Student: The target is large ribosomal subunit protein uL16, and the site spans a helix, strands and nearby loops.

Target sequence: MLMPKKTKWRKTQKRRRGGKASQRLALSFGDYGLKSLEAHWLSSKQIEAARKVLTKYIAKGGKVWIRIFPDKSVTVKGGEIPMGKGKGAVDHYVAVVKPGMVMFEMAGIPEPTAREAMKMAAYKLPVKCKYIKK

Starting minibinder: DLVLRAQNALFRLFLRILVKKDAEAIEKANKEYWKIIQKYIKNPKKFRKKAIKFFRKLIKKYFDKKEKKKFEKLVDLLESGDEKSLKEILSED

Computed backbone of the complex, before any changes:
């Protein structure tokens, strides 16, 4: 379990608490989507792994969109002496997802293919997911 | 990170305009932005420079006169990078 979300900028916690999503709740570009059912931090590698899975299922004319991007820093805990002012050094970045947030979209492929693709992409992610369609 | 959040928010605003223009442009822009993230995420100053260049290219190629005026201003806010400017971008999202 990675660093939890906090209410404001303060020391990182190990919980994945957060409110429900207020943005990215519906499909914007495609006909099929993958929605998160949980609050979680997703790494760039997890996002890329899921994207690669979806890319395998597209045929000519198929399209994939990423709706989530890393923008939250995750720091490395320092040694015995406190780092100067501010947080410790940044280790990596994560995308914050909340329940109801659409993470990926697809179009230009048959619905059964999109359903299978989204199912397999969900295995690359550390959250329970829901397949959605128009 | 406030800079990264504002950058991503600005990209989302760009996509709202692009959806009205050219469906193929949306996929290409989404793919290109993800490539920039993968390449530069660990170097935030370089990432911001590359994102700004990419955003200005999108404006030049796709946006009408009113859209150019609004979005060039938003990109300038991202380039300045101060907290007030970045929060102004976030308020548009």
């Amino acid at each position: 379990m990675l660093m939890p979300k906090k209410t404001k900028w303060r020391k990182t916690q190990k919980r994945r608490r957060g409110g429900k999503a207020s943005q990215r709740l519906a499909l914007s570009f495609g006909d099929y989507g993958l929605k998160s059912l949980e609050a979680h931090w997703l790494s760039s590698k997890q996002i890329e792994a899921a994207r690669k899975v979806l890319t395998k299922y597209i045929a000519k004319g198929g399209k994939v969109w990423i709706r989530i991007f890393p923008d939250k820093s995750v720091t490395v805990k320092g040694g015995e002496i406190p780092m100067g002012k501010g947080k410790g050094a940044v280790d990596h970045y994560v995308a914050v997802v909340k329940p109801g947030m659409v993470m990926f979209e697809m179009a230009g492929i048959p619905e059964p293919t999109a359903r299978e693709a989204m199912k397999m992409a969900a295995y690359k992610l550390p959250v329970k997911c829901k397949y959605i369609k128009k | 990170d406030l800079v990264l959040r504002a950058q991503n928010a600005l990209f989302r605003l760009f996509l709202r305009i692009l959806v009205k223009k050219d469906a193929e442009a949306i996929e290409k822009a989404n793919k290109e932005y993800w490539k920039i993230i993968q390449k530069y995420i660990k170097n935030p100053k370089k990432f911001r420079k590359k994102a700004i260049k990419f955003f200005r290219k999108l404006i030049k190629k796709y946006f009408d006169k009113k859209e150019k005026k609004k979005f060039e201003k938003l990109v300038d806010l991202l380039e300045s990078g101060d907290e007030k400017s970045l929060k102004e971008i976030l308020s548009e999202d």

Tutor: The binder's first two helices cover target Phe29, Trp65, Phe69 and Pro70, with charged Glu48, Lys63 and Asp71 around them. All structures and binding changes here are computed predictions, not observations.

Student: Binder Arg12 lies against target Arg24, a like charge, and binder Glu27 against target Lys63. If we introduce R12K/E27I, should we expect improvement?

Tutor: No, expect a steep decline, with no reliable placement of the binder. Lysine keeps the charge clash, while isoleucine may forfeit an attraction to target Lys63.

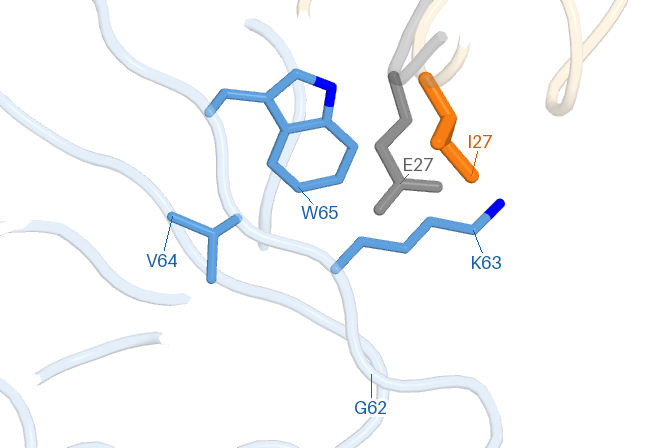
E27I overlaid on the earlier pose, with the old side chain gray, the new one orange, and target residues, including Lys63 and Trp65, blue. In every panel, a dashed line is a polar contact in that particular model; only those that persist from model to model count as bonds in the text.

Student: Binder Tyr33 and Ile37 touch target Phe69, and Ile37 also meets target Pro70. Suppose Y33F/I37Y were present. Would the binder be poorer?

Tutor: Yes, far poorer in the prediction, which finds no convincing pose. Tyrosine may be too bulky at 37, though the hydroxyl lost at 33 could also matter.

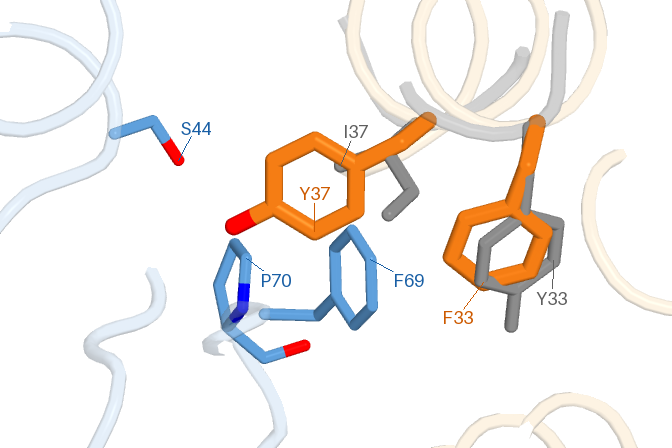
Y33F/I37Y overlaid on the earlier pose, beside target Ser44, Phe69 and Pro70.

Student: Binder Asn30 touches target Trp65 and hydrogen-bonds to the target's Ile66 backbone. Binder Trp34 nestles among target Ser44, Ile47, Ile66, Phe69 and Pro70, bonding to Glu48. Does N30R/W34Q weaken or strengthen the grip?

Tutor: It greatly weakens the predicted grip, leaving no trustworthy pose. Glutamine probably underfills the pocket, and arginine may be too long for the backbone bond.

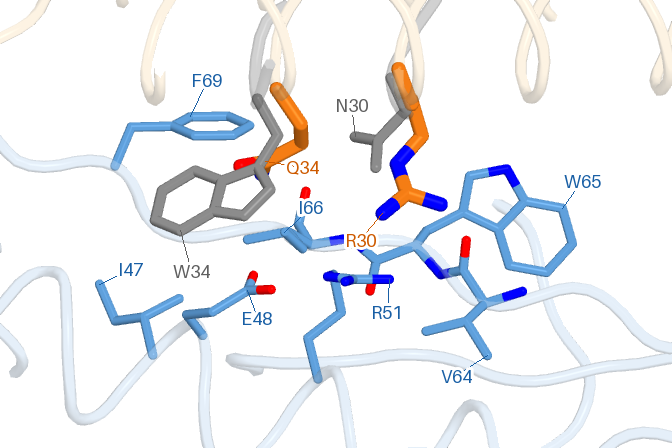
N30R/W34Q overlaid on the earlier pose, near target Glu48, Trp65, Ile66 and Phe69.

Student: Binder Ala23, on the second helix, just grazes target Lys63. Should we expect A23K to help?

Tutor: Yes, improvement is expected, and this mutant becomes the running best. Lys23 makes no lasting contact with the target, so the contacts don't explain the gain.

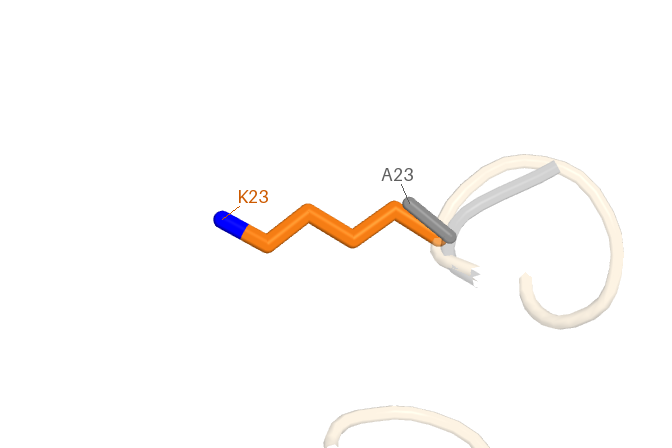
A23K, with no target residue close enough to draw.

Student: Binder Asp1 now touches target Lys72 and hydrogen-bonds to Ser73. Binder Asn8 touches target Phe69 and bonds to the Pro70 backbone. Would D1F/N8K make a poorer binder?

Tutor: Yes, a much poorer one is predicted, with no dependable pose. Both swaps put larger side chains in place of short polar ones, plausibly disrupting those bonds.

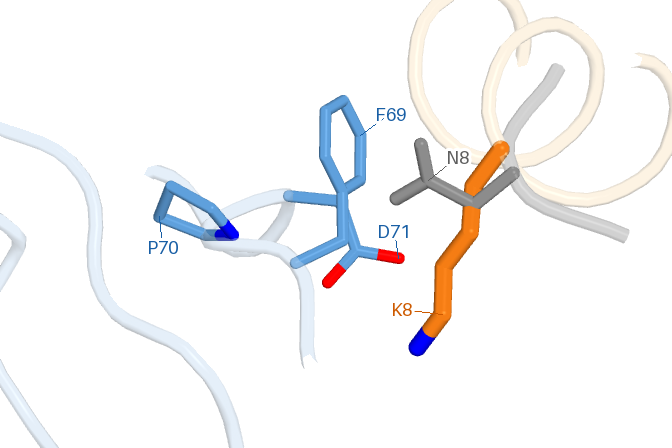
N8K beside target Phe69, Pro70 and Asp71.

Student: Binder Trp34 fills its pocket, and Ile41, in a binder loop, rests on target Tyr93. Does W34S/I41E loosen or tighten the hold?

Tutor: It loosens the modelled hold sharply. Ser34 hydrogen-bonds to target Glu48 and Glu41 to target Ser44, but the binder shifts, gaining contacts along its first helix and losing some at positions 26 and 27. Polar bonds apparently cannot replace the nonpolar packing.

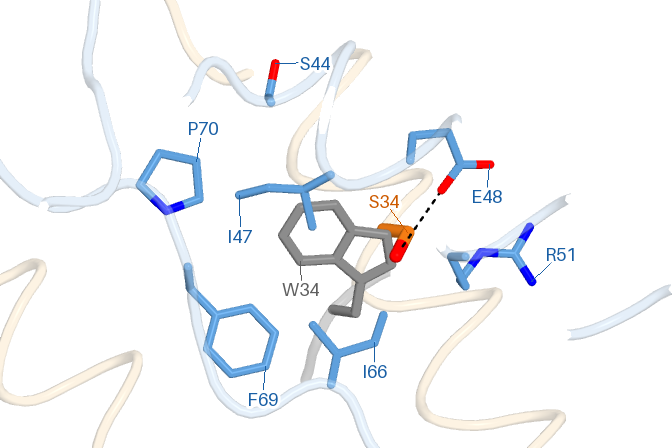
W34S among target Ile47, Glu48, Ile66, Phe69 and Pro70.

Student: Binder Lys23 has no steady partner. If we introduce K23I, should the binder improve?

Tutor: No, expect a decline. Ile23 leans on target Lys63, while binder Glu27 loses touch with target Trp65. The added contact may come at its neighbour's expense.

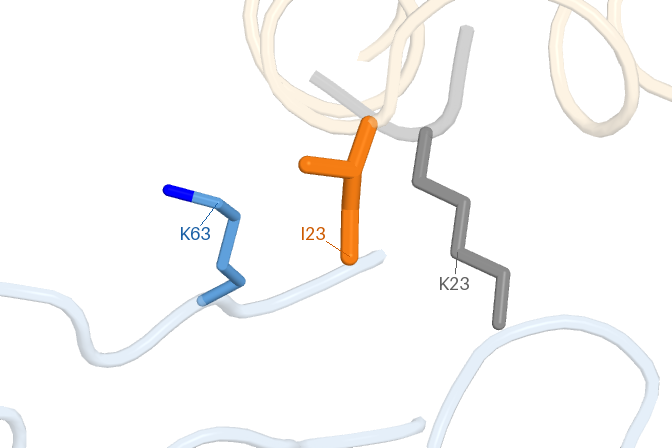
K23I beside target Lys63.

Student: Binder Tyr33 meets target Phe69, and binder Ile41 meets target Tyr93. Suppose Y33S/I41K were present. Would binding suffer?

Tutor: Yes, severely, by the prediction. The binder sits differently, with Ser33 against target Pro110 and Lys41 lacking a stable partner. The old side chains probably help fix its orientation.

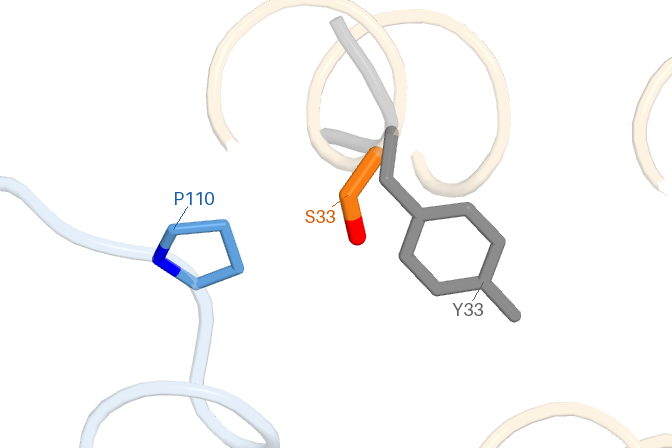
Y33S near target Pro110, with the old binder overlaid on the new pose.

Student: Binder Ile26 lies against target Phe29 and Trp65, while binder Gln38 only brushes target Glu48. Does I26L/Q38L weaken or strengthen the grip?

Tutor: It strengthens the predicted grip, and both swaps join A23K in the running best. Leu26 keeps both aromatic partners, and Leu38 settles against target Glu48. A snugger fit seems likely, though neither swap can be credited alone.

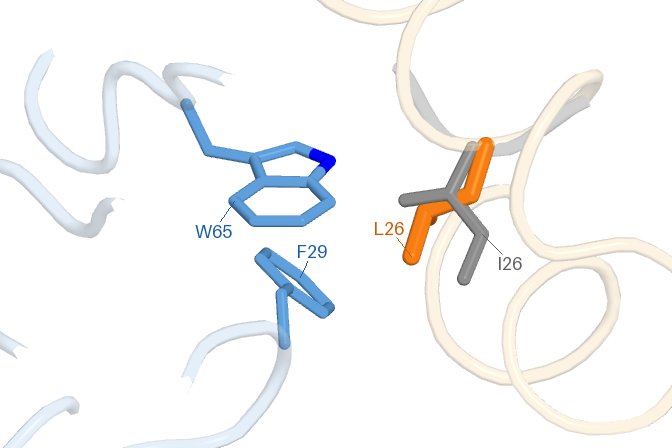
I26L beside target Phe29 and Trp65.

Student: Binder Trp34 still reaches from target Ile47 and Glu48 across to Ile66, Phe69 and Pro70. Should we expect improvement from W34L alone?

Tutor: No, expect a large decline. Leu34 retains only target Ile66, and a new salt bridge from binder Glu27 to target Lys63 doesn't compensate. Being nonpolar seems insufficient: the pocket probably needs tryptophan's broad ring and its hydrogen bond to target Glu48.

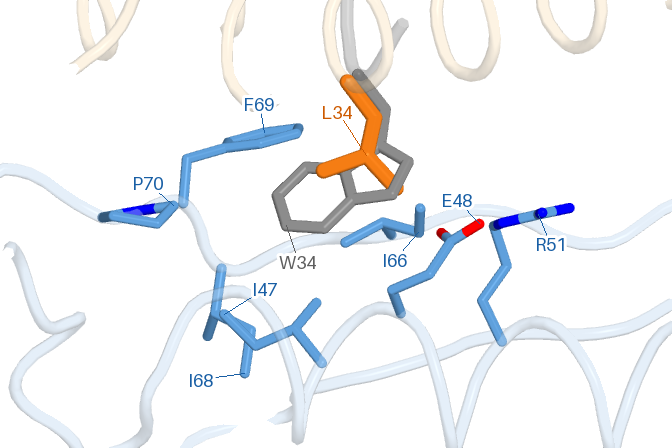
W34L among target Ile47, Glu48, Ile66 and Phe69.

Student: Binder Asp1 bonds to target Ser73, and binder Leu15 touches target Phe29. With D1I/L15S, would the binder be poorer?

Tutor: Yes, a poorer one is expected. Ile1 only skims target Asp71 and Ser73, while Ser15 still meets target Phe29. Binder Lys23 gains a bond to that residue's backbone, and binder Ile41 reaches target Pro70. The lost bonds or the smaller side chain at 15 may outweigh these gains.

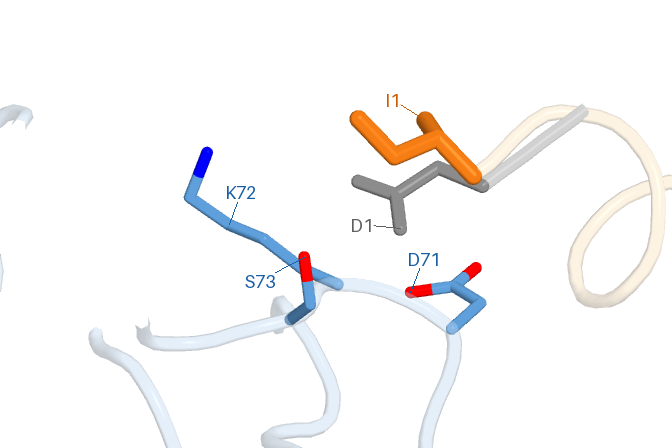
D1I beside target Asp71, Lys72 and Ser73.

Student: Binder Phe11 rests on target Phe69, and binder Ile41 on target Tyr93. Does F11Y/I41V weaken or strengthen binding?

Tutor: It weakens computed binding greatly. Both contacts persist, binder Pro44 reaches target Tyr93, and binder Asp1 leaves target Lys72. Those small changes don't explain so large a drop.

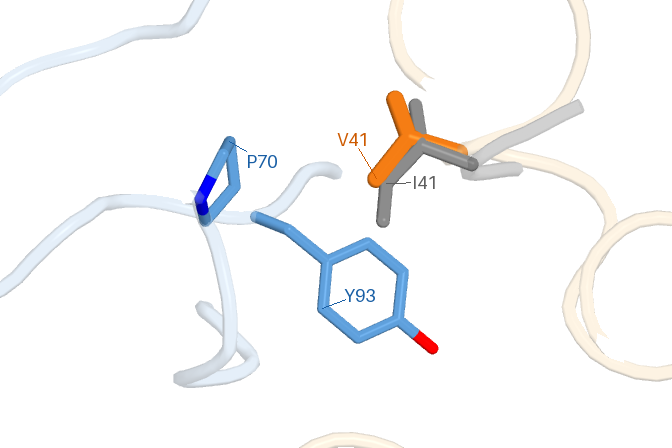
I41V beside target Pro70 and Tyr93.

Student: Binder Leu15 touches target Phe29, while Lys87, on the binder's fifth helix, has no steady target contact. If we introduce L15Q/K87E, should we expect improvement?

Tutor: Yes, improvement is expected, making this the running best. Gln15 still touches target Phe29, and Glu87 stays unengaged. The contacts leave the gain unexplained, and either swap could be responsible.

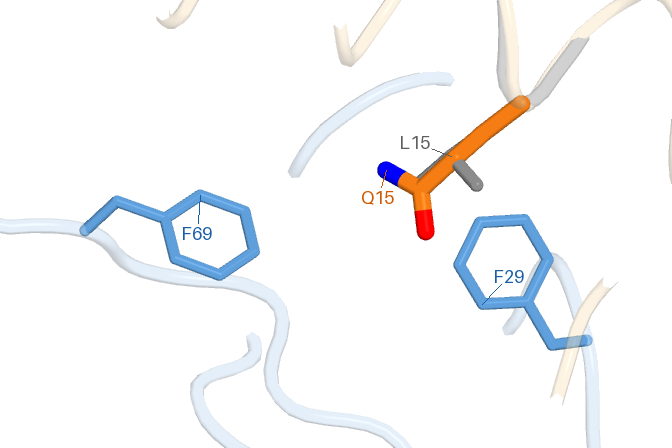
L15Q beside target Phe29 and Phe69.

Student: Binder Asp1 touches target Lys72 and hydrogen-bonds to Ser73. Suppose D1A were present. Would the binder be poorer?

Tutor: No, it is predicted to be about as good, and the running best keeps Asp1. Ala1 hardly reaches target Asp71 and Ser73, while binder Arg12 meets target Arg24. Those bonds seem dispensable, so their loss alone probably doesn't explain the earlier mutants at position 1.

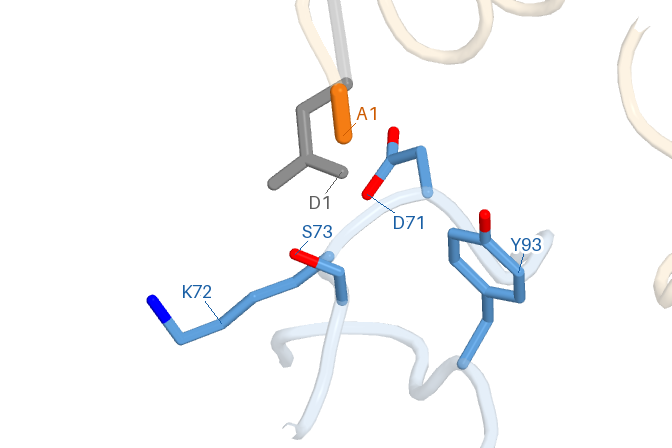
D1A near target Asp71, Lys72, Ser73 and Tyr93.

Student: Binder Leu26 contacts target Phe29 and Trp65, and binder Trp34 occupies the pocket by target Glu48. Does L26E/W34R loosen or tighten the grip?

Tutor: It loosens the predicted grip drastically, and no credible pose emerges. Arginine could in principle pair with target Glu48, but burying charges on these largely nonpolar patches probably costs too much.

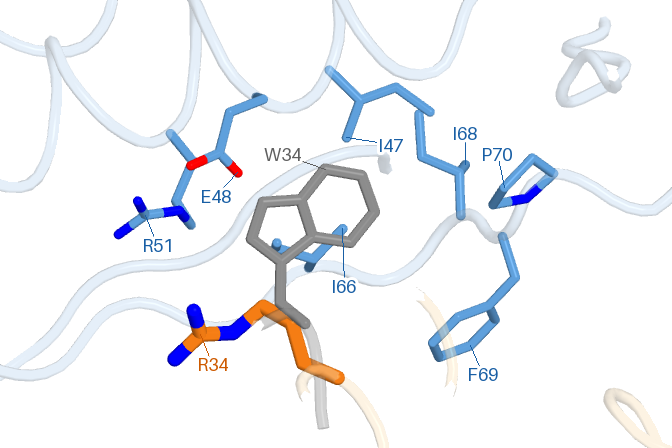
W34R among target Ile47, Glu48, Arg51 and Phe69.

Student: Binder Asn8 and Asn30 bond to the target backbone at Pro70 and Ile66, respectively. Should we expect N8W/N30Y to improve things?

Tutor: No, expect a major decline, with the binder's placement uncertain. Large rings probably crowd spots where asparagine fits close to the backbone.

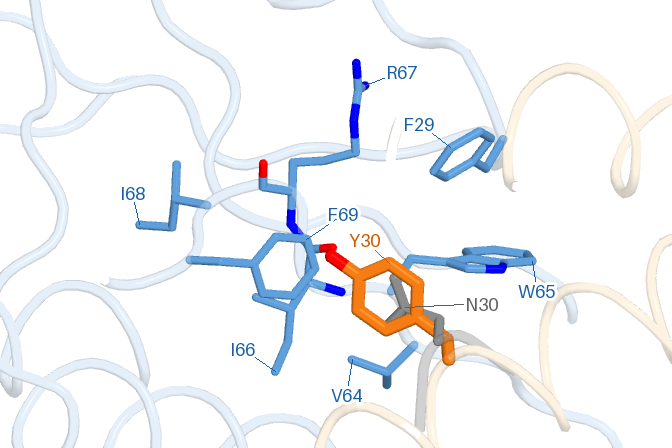
N30Y overlaid on the earlier pose, near target Trp65, Ile66 and Phe69.

Student: Binder Arg16 has no steady partner, and binder Glu27 touches target Lys63 and Trp65. Would R16K/E27R make a poorer binder?

Tutor: Yes, far poorer, as modelled. Lys16 reaches target Phe29, but Arg27 merely grazes target Ile58. Binder Asn8 loses its backbone bond, and binder Asp1 and Leu26 part from target Lys72 and Phe29, respectively. Repulsion between Arg27 and target Lys63 may contribute.

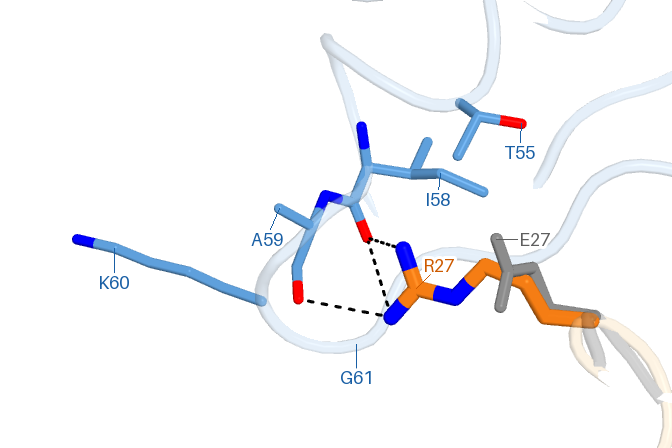
E27R near target Ile58 and Lys60, with the old binder overlaid on the new pose.

Student: Which design is best overall?

Tutor: The one carrying L15Q/A23K/I26L/Q38L/K87E. It is predicted to be far better than the start, with a confidently modelled interface.

Final sequence: DLVLRAQNALFRLFQRILVKKDKEALEKANKEYWKIILKYIKNPKKFRKKAIKFFRKLIKKYFDKKEKKKFEKLVDLLESGDEKSLEEILSED

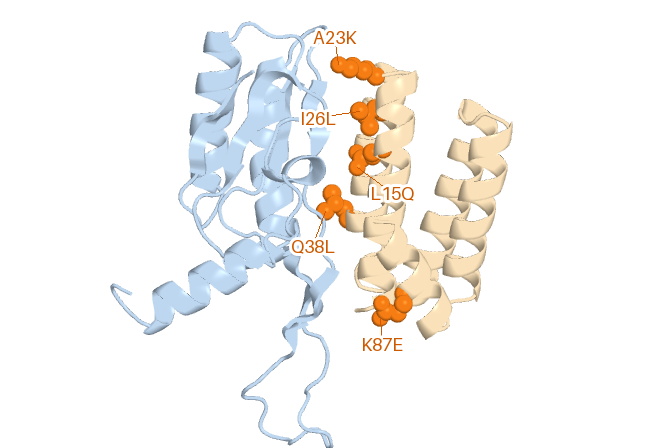
The final complex, with the target pale blue, the binder pale orange and the side chains that differ from the start as orange spheres.

Student: What does this target want from a binder?

Tutor: The predictions most clearly favor tryptophan at binder position 34, filling the pocket and bonding to target Glu48. Around it, they favor binder Phe11, Tyr33 and Ile37 on target Phe69, and binder Ile41 on target Tyr93. They also favor short asparagines at 8 and 30 for the target backbone, glutamate at 27 near target Lys63, and leucines at 26 and 38. Apart from tryptophan, these preferences rest on paired swaps.

At the binder's margins, Lys23 and the Gln15/Glu87 pair are favored for unclear reasons, and position 1 tolerates alanine. The predictions argue against shrinking Trp34, putting charges on the nonpolar patches or replacing the asparagines with bulky residues, and even conservative swaps such as F11Y/I41V can be costly.